Biochemist: A phenylalanine lies among the alanines and leucines on the helical face of our target, an ankyrin repeat domain-containing protein from Actinomycetes.

The target sequence is MENTWTPAHQAVEDEDAKTLARLLANGVDPDEVCHNMTLLTHAIDMEGDGALQSGSPLSVHTTAVLLAFGADPQLADPGGHTPLDLALSYGHNLATRLLQQHINAEDAPTQARG

The starting minibinder is MSKKKVKEILTRILEIFAPFGISEDEKAKETFVYIIEQFEKKGLLKKIPSFRKVVFKNDDKSKKKVISFLKKLIDQLD

Folding the sequences together gives this model.
Amino acid sequence: MENTWTPAHQAVEDEDAKTLARLLANGVDPDEVCHNMTLLTHAIDMEGDGALQSGSPLSVHTTAVLLAFGADPQLADPGGHTPLDLALSYGHNLATRLLQQHINAEDAPTQARG
Amino acid sequence: MSKKKVKEILTRILEIFAPFGISEDEKAKETFVYIIEQFEKKGLLKKIPSFRKVVFKNDDKSKKKVISFLKKLIDQLD
């Protein structure tokens, strides 16, 4: 097999959110690029394709983990497609809403009283 | 992993849980519980004993309790 995913991208390919979370907690870049996809665009691609097989609703467990660990919801892959572009193209409403919500959170400075 | 980073991660988890109804997404819930339990094992968070049970009850009362528990976890890092 000449398709070699990084460990984090393999976890996304396998829909293994626990392994993905463990890798991210150990310092893997949540915006890691492999085979022209960021982790987020890979996750949304997997979730969108899964909708064709199982119908609605979809699990967003890998997308949610990536967002929790600080993946940039606006970072386009090398081909210029943002995670939101992909979610919209798949009609992935749950991912679309999560991404839009986190775009606002990332842009706003966190002034939490510490 | 720093306590500042843990607080950021928990804050994002709270944001995903609170305004967005992923309460029906059992895989996402299991993964978030897993993350929190890993932080507890590393000594970064003090355990809230009923958290796992409440996360998986999936009624309106329990959803509000999850929000309260996540806020408590975040507050212990202040």

Structural biologist: That is target Phe69, which meets Ile9 from the binder's first helix and Ile35 from its second. Every structure and outcome here is computed, not measured.

Biochemist: Is the R12E+D25Q+Y34R mutant worth pursuing?

Structural biologist: No, predicted binding is far worse, with no reliable placement. Originally, binder Arg12 hydrogen-bonds to the target's Ala68 backbone, Asp25 to its Ser59 and Val60, and Tyr34 to its Arg22. Arginine at 34 might repel target Lys18 and Arg22, but no substitution can be blamed separately.

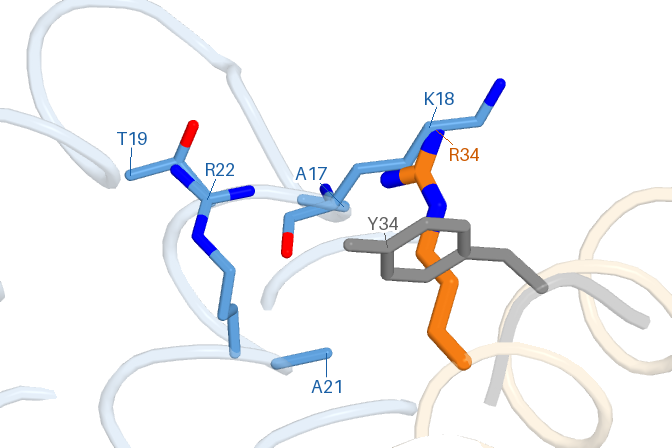
Y34R overlaid on the earlier pose near target Lys18, Ala21 and Arg22, with the old side chain gray, the new orange and target residues blue. These views use one predicted model apiece and draw its polar contacts as dashes; the text follows the consensus of the predictions, so the two can differ.

Biochemist: Would F32V+I35S+K42I hurt?

Structural biologist: Yes, it is predicted to hurt badly, leaving the pose uncertain. Binder Phe32 normally covers target Ala64, and Ile35 meets target Ala21 and Phe69, while Lys42 only grazes target Asn26. Shrinking the first two plausibly strips away hydrophobic packing, though their effects aren't separated.

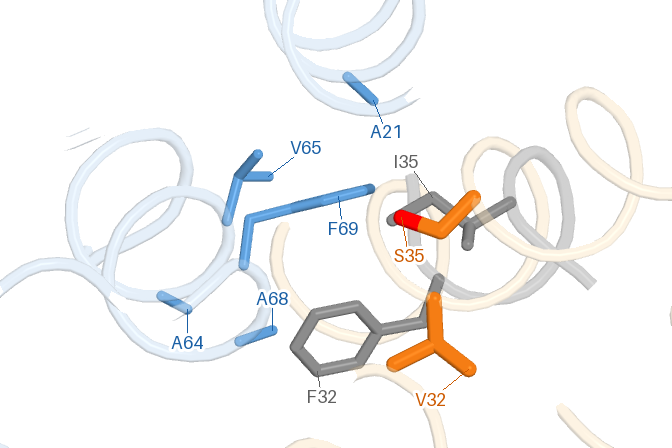
I35S and F32V near target Ala21, Ala64 and Phe69.

Biochemist: Which binds more tightly, E40V or the working design, still our starting sequence?

Structural biologist: Neither; they look equivalent in the predictions. Glutamate and valine alike make no lasting target contact from this second-helix position.

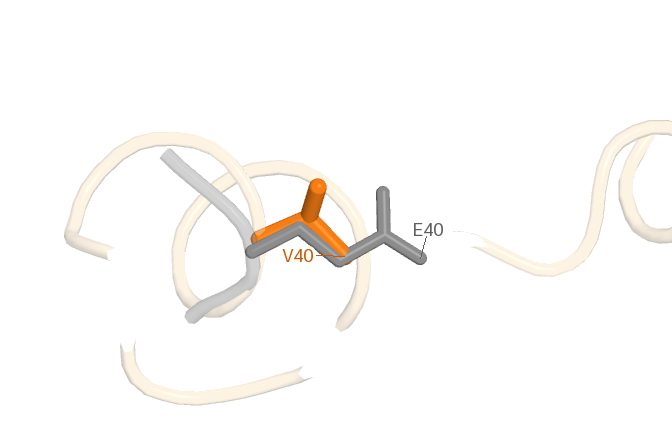
E40V, with no target residue close enough to draw.

Biochemist: How does E15L stack up?

Structural biologist: Roughly level in predicted binding. Glu15, in the binder's first helix, only brushes target His102. Leucine lies against target Gln101, His102 and Ala105, with a backbone hydrogen bond to Gln101, yet the added contact brings no clear gain.

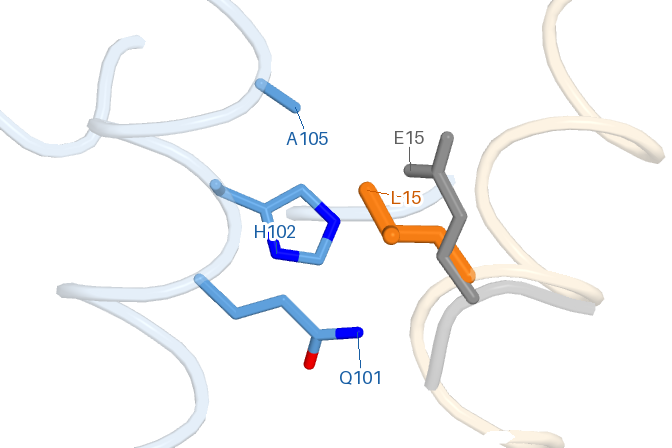
E15L beside target Gln101, His102 and Ala105.

Biochemist: What is the impact of I35H?

Structural biologist: Predicted binding strength falls sharply, and no dependable pose emerges. Isoleucine fits against target Ala21 and Phe69; a polar, flat histidine probably suits that greasy patch poorly.

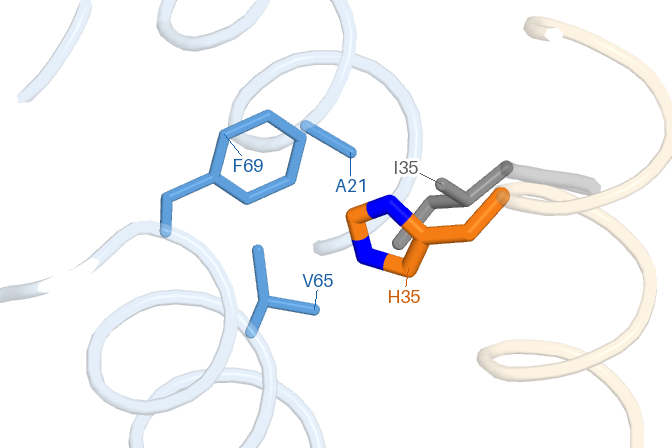
I35H overlaid on the earlier pose near target Ala21, Val65 and Phe69.

Biochemist: Is F20M worth pursuing?

Structural biologist: Not for binding here; the prediction is essentially unchanged. Phe20, in a binder loop, rests against target Leu94 and Arg97. Methionine holds no stable contact, suggesting the ring contributes little in this setting.

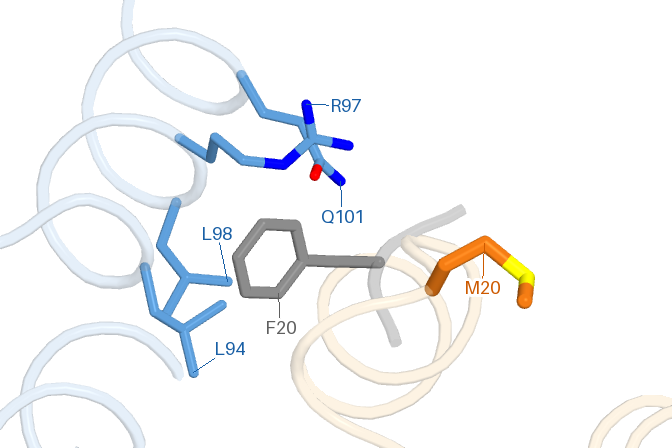
F20M near target Leu94, Arg97, Leu98 and Gln101.

Biochemist: Would A28G hurt?

Structural biologist: Yes, it's predicted to. Binder Ala28 sits against target His61, which glycine hardly reaches. Binder Asp25 also trades its hydrogen bonds with target Ser59 and Val60 for one with His61. The methyl group may hold this corner in position, and glycine can loosen a helix.

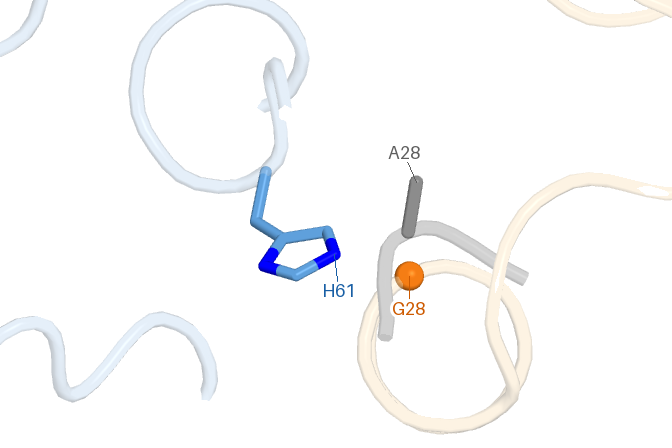
A28G beside target His61.

Biochemist: Which binds more tightly, Y34F or the working design?

Structural biologist: Neither, by prediction. Removing the hydroxyl costs the hydrogen bond to target Arg22, but the ring lies against target Lys18, Ala21 and Arg22. That bond seems dispensable.

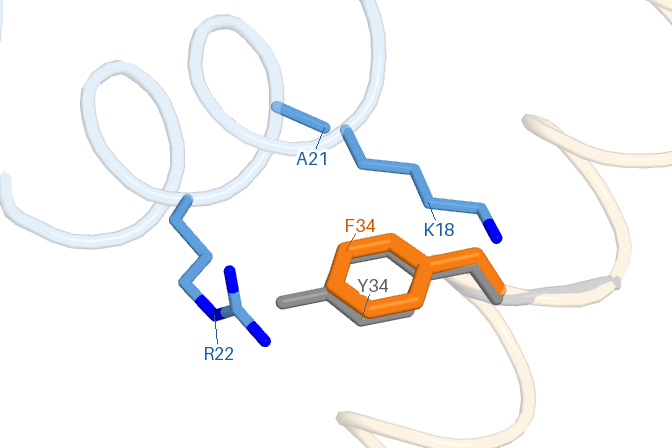
Y34F beside target Lys18, Ala21 and Arg22.

Biochemist: How does E15L+P19T+Y34F stack up?

Structural biologist: Ahead in predicted binding, so it becomes the working design. Binder Leu15 meets target Gln101 and His102, and Phe34 meets target Lys18 and Arg22. In the loop, Pro19 touched target Gln101, whereas threonine reaches Arg97 and Leu98. Binder Phe20 gains a backbone hydrogen bond to target Arg97, and Phe32 adds target Val65 and Ala68. Replacing rigid proline may let the loop settle, but P19T isn't assessed alone, so the credit belongs to the combination.

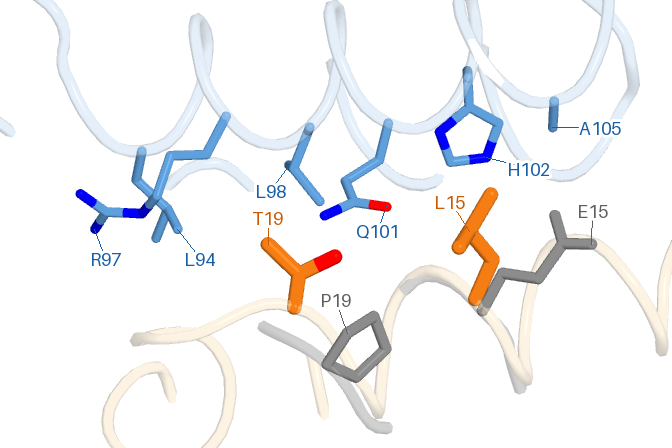
P19T and E15L near target Arg97, Leu98, Gln101 and His102.

Biochemist: What is the impact of R12N?

Structural biologist: Predicted binding strength is about the same. Binder Arg12 now rests against target Ala68 and Gly70. Asparagine keeps Ala68 and hydrogen-bonds to the target backbone at Leu67 and Ala68, so positive charge appears unnecessary here.

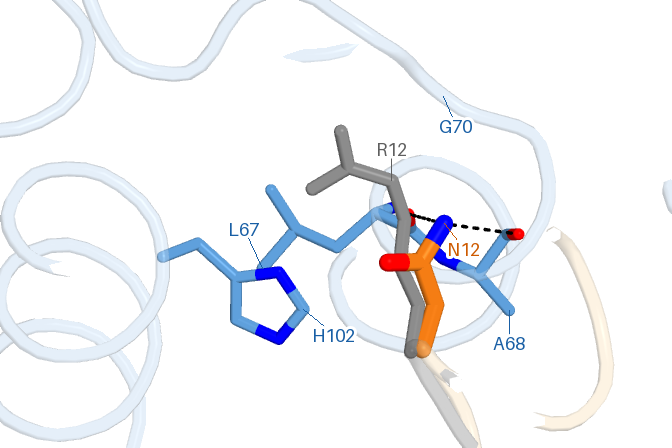
R12N near target Leu67, Ala68 and Gly70.

Biochemist: Is E8K worth pursuing?

Structural biologist: No, it's predicted to bind worse. Neither side chain at this first-helix position steadily touches the target. Binder Lys27 loses target Ser59, but the contacts don't explain why this charge reversal matters.

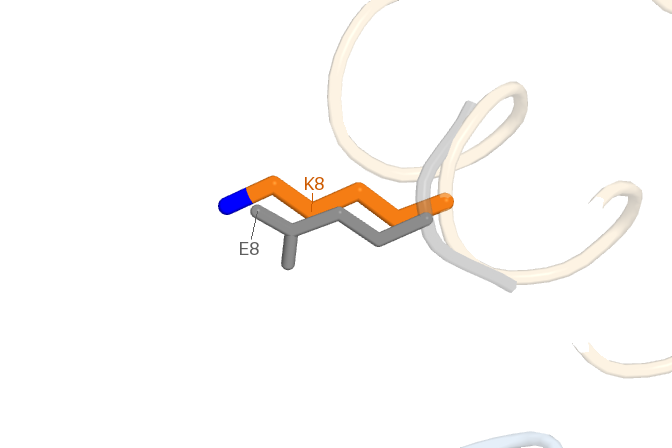
E8K, with no target residue close enough to draw.

Biochemist: Would R12E+L15Y+E30D hurt?

Structural biologist: Yes, severely, the predictions say. Binder Glu12 gives up target Gly70 and hydrogen-bonds to His102, while Tyr15 adds target Ala105 and a hydrogen bond to the Gln101 backbone. The shorter Asp30 keeps the salt bridge to target Lys18 but loses the packing. Binder Ile16 leaves target Ala64 and Ala68, and Thr19 leaves target Arg97. The new bonds may come at the expense of close fit, with no single culprit identifiable.

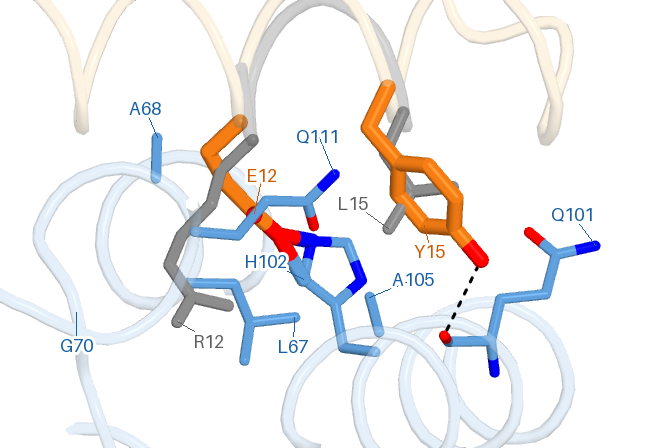
R12E and L15Y near target Ala68, Gln101, His102 and Ala105.

Biochemist: Which binds more tightly, I9F or the working design?

Structural biologist: The working design, by prediction. Phenylalanine keeps isoleucine's contact with target Phe69 and adds Ala68. Binder Met1 and Ile13 gain contacts there too, while Lys27 loses target Ser59, perhaps reflecting a shift in how the binder sits.

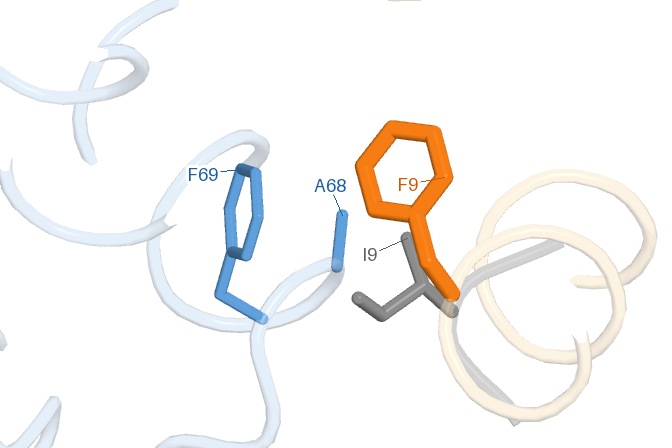
I9F beside target Ala68 and Phe69.

Biochemist: How does I9Y stack up?

Structural biologist: Roughly level in predicted binding. Tyrosine touches target Phe69, as isoleucine does. Ring size alone therefore can't account for phenylalanine's penalty.

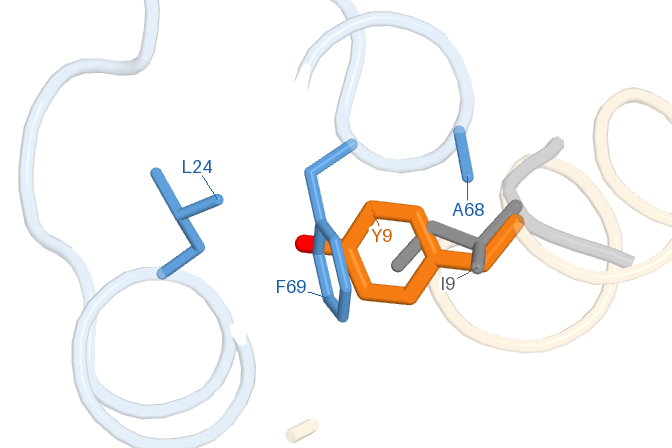
I9Y near target Leu24, Ala68 and Phe69.

Biochemist: What is the impact of F32D+F34M+I35M?

Structural biologist: Predicted binding strength drops steeply, with no trustworthy pose. All three second-helix residues normally contact the target: Phe32 at Ala64, Val65 and Ala68, Phe34 at Lys18 and Arg22, and Ile35 at Ala21 and Phe69. Burying aspartate's charge is probably costly, though the methionines could contribute.

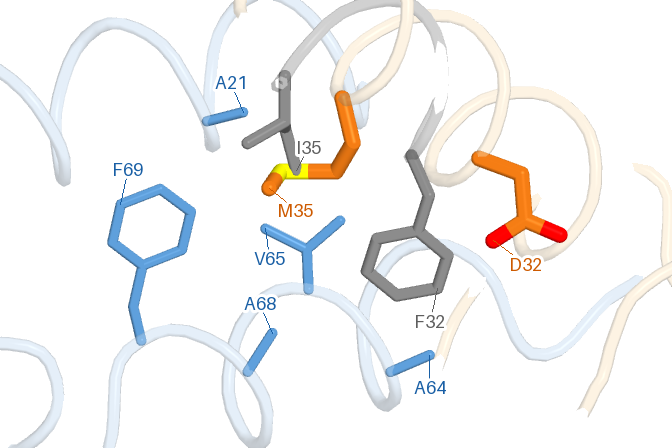
I35M and F32D overlaid on the earlier pose near target Ala21, Ala64, Val65, Ala68 and Phe69.

Biochemist: Is F32W worth pursuing?

Structural biologist: No, predicted binding is far worse. Tryptophan still covers target Ala64, Val65 and Ala68, but the binder's loop contacts rearrange. Phe20 gains target Val60, Leu94 and Leu98 while losing its hydrogen bond to Arg97, and Asp25 loses its bond to the target's Val60 backbone. The larger ring may crowd its neighbours.

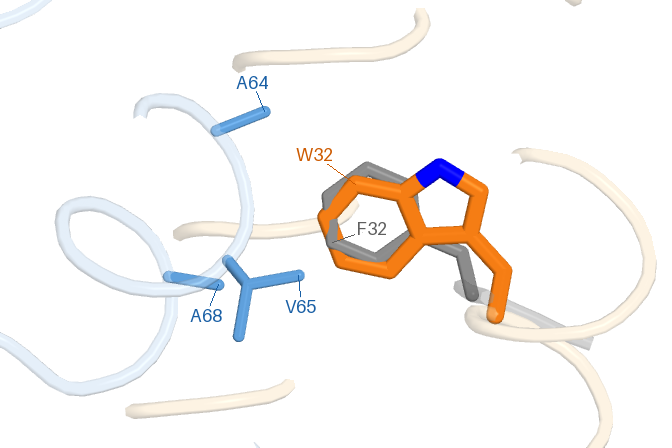
F32W beside target Ala64, Val65 and Ala68.

Biochemist: Would F20M hurt the current working design?

Structural biologist: No, it should help predicted binding, and it is carried forward. Phe20's backbone hydrogen bond to target Arg97 gives way to methionine resting against that residue. The same substitution is neutral in the starting sequence, so perhaps neighbouring Thr19 lets the flexible side chain settle.

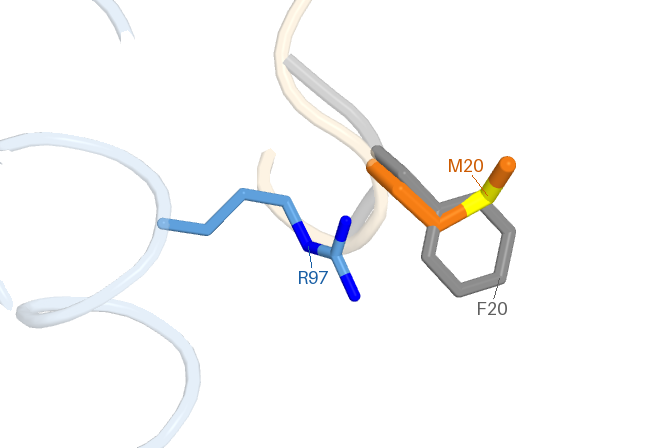
F20M beside target Arg97.

Biochemist: Which design is best overall?

Structural biologist: E15L+P19T+F20M+Y34F, with a confidently modelled interface and far better predicted binding than the start.

Its sequence is MSKKKVKEILTRILLIFATMGISEDEKAKETFVFIIEQFEKKGLLKKIPSFRKVVFKNDDKSKKKVISFLKKLIDQLD

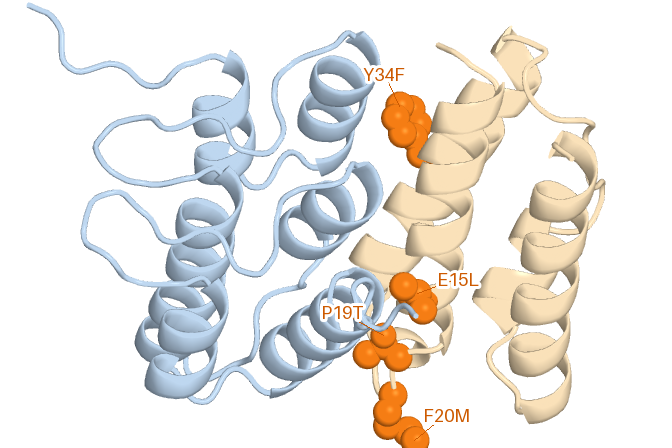
The final complex, with the target pale blue, the binder pale orange and substituted side chains as orange spheres.

Biochemist: So what does this target want?

Structural biologist: The predictions favor a closely fitted hydrophobic centre: binder Ile35 against target Ala21 and Phe69, Phe32 over target Ala64, Val65 and Ala68, and Ile16 beside target Leu98. Isoleucine or tyrosine serves at binder position 9.

At the edges, they favor keeping binder Ala28 against target His61, Asp25 bonded to target Ser59 and Val60, and Glu30 paired with target Lys18, although those acids are never changed alone. Binder Leu15, Thr19 and Met20 together suit the target's Arg97 to His102 stretch. Binder position 34 accepts phenylalanine or tyrosine, and position 12 arginine or asparagine.

In the binder, they argue against histidine at 35, tryptophan at 32, glycine at 28, phenylalanine at 9 and lysine at 8, and against combinations that put polar side chains into the hydrophobic centre.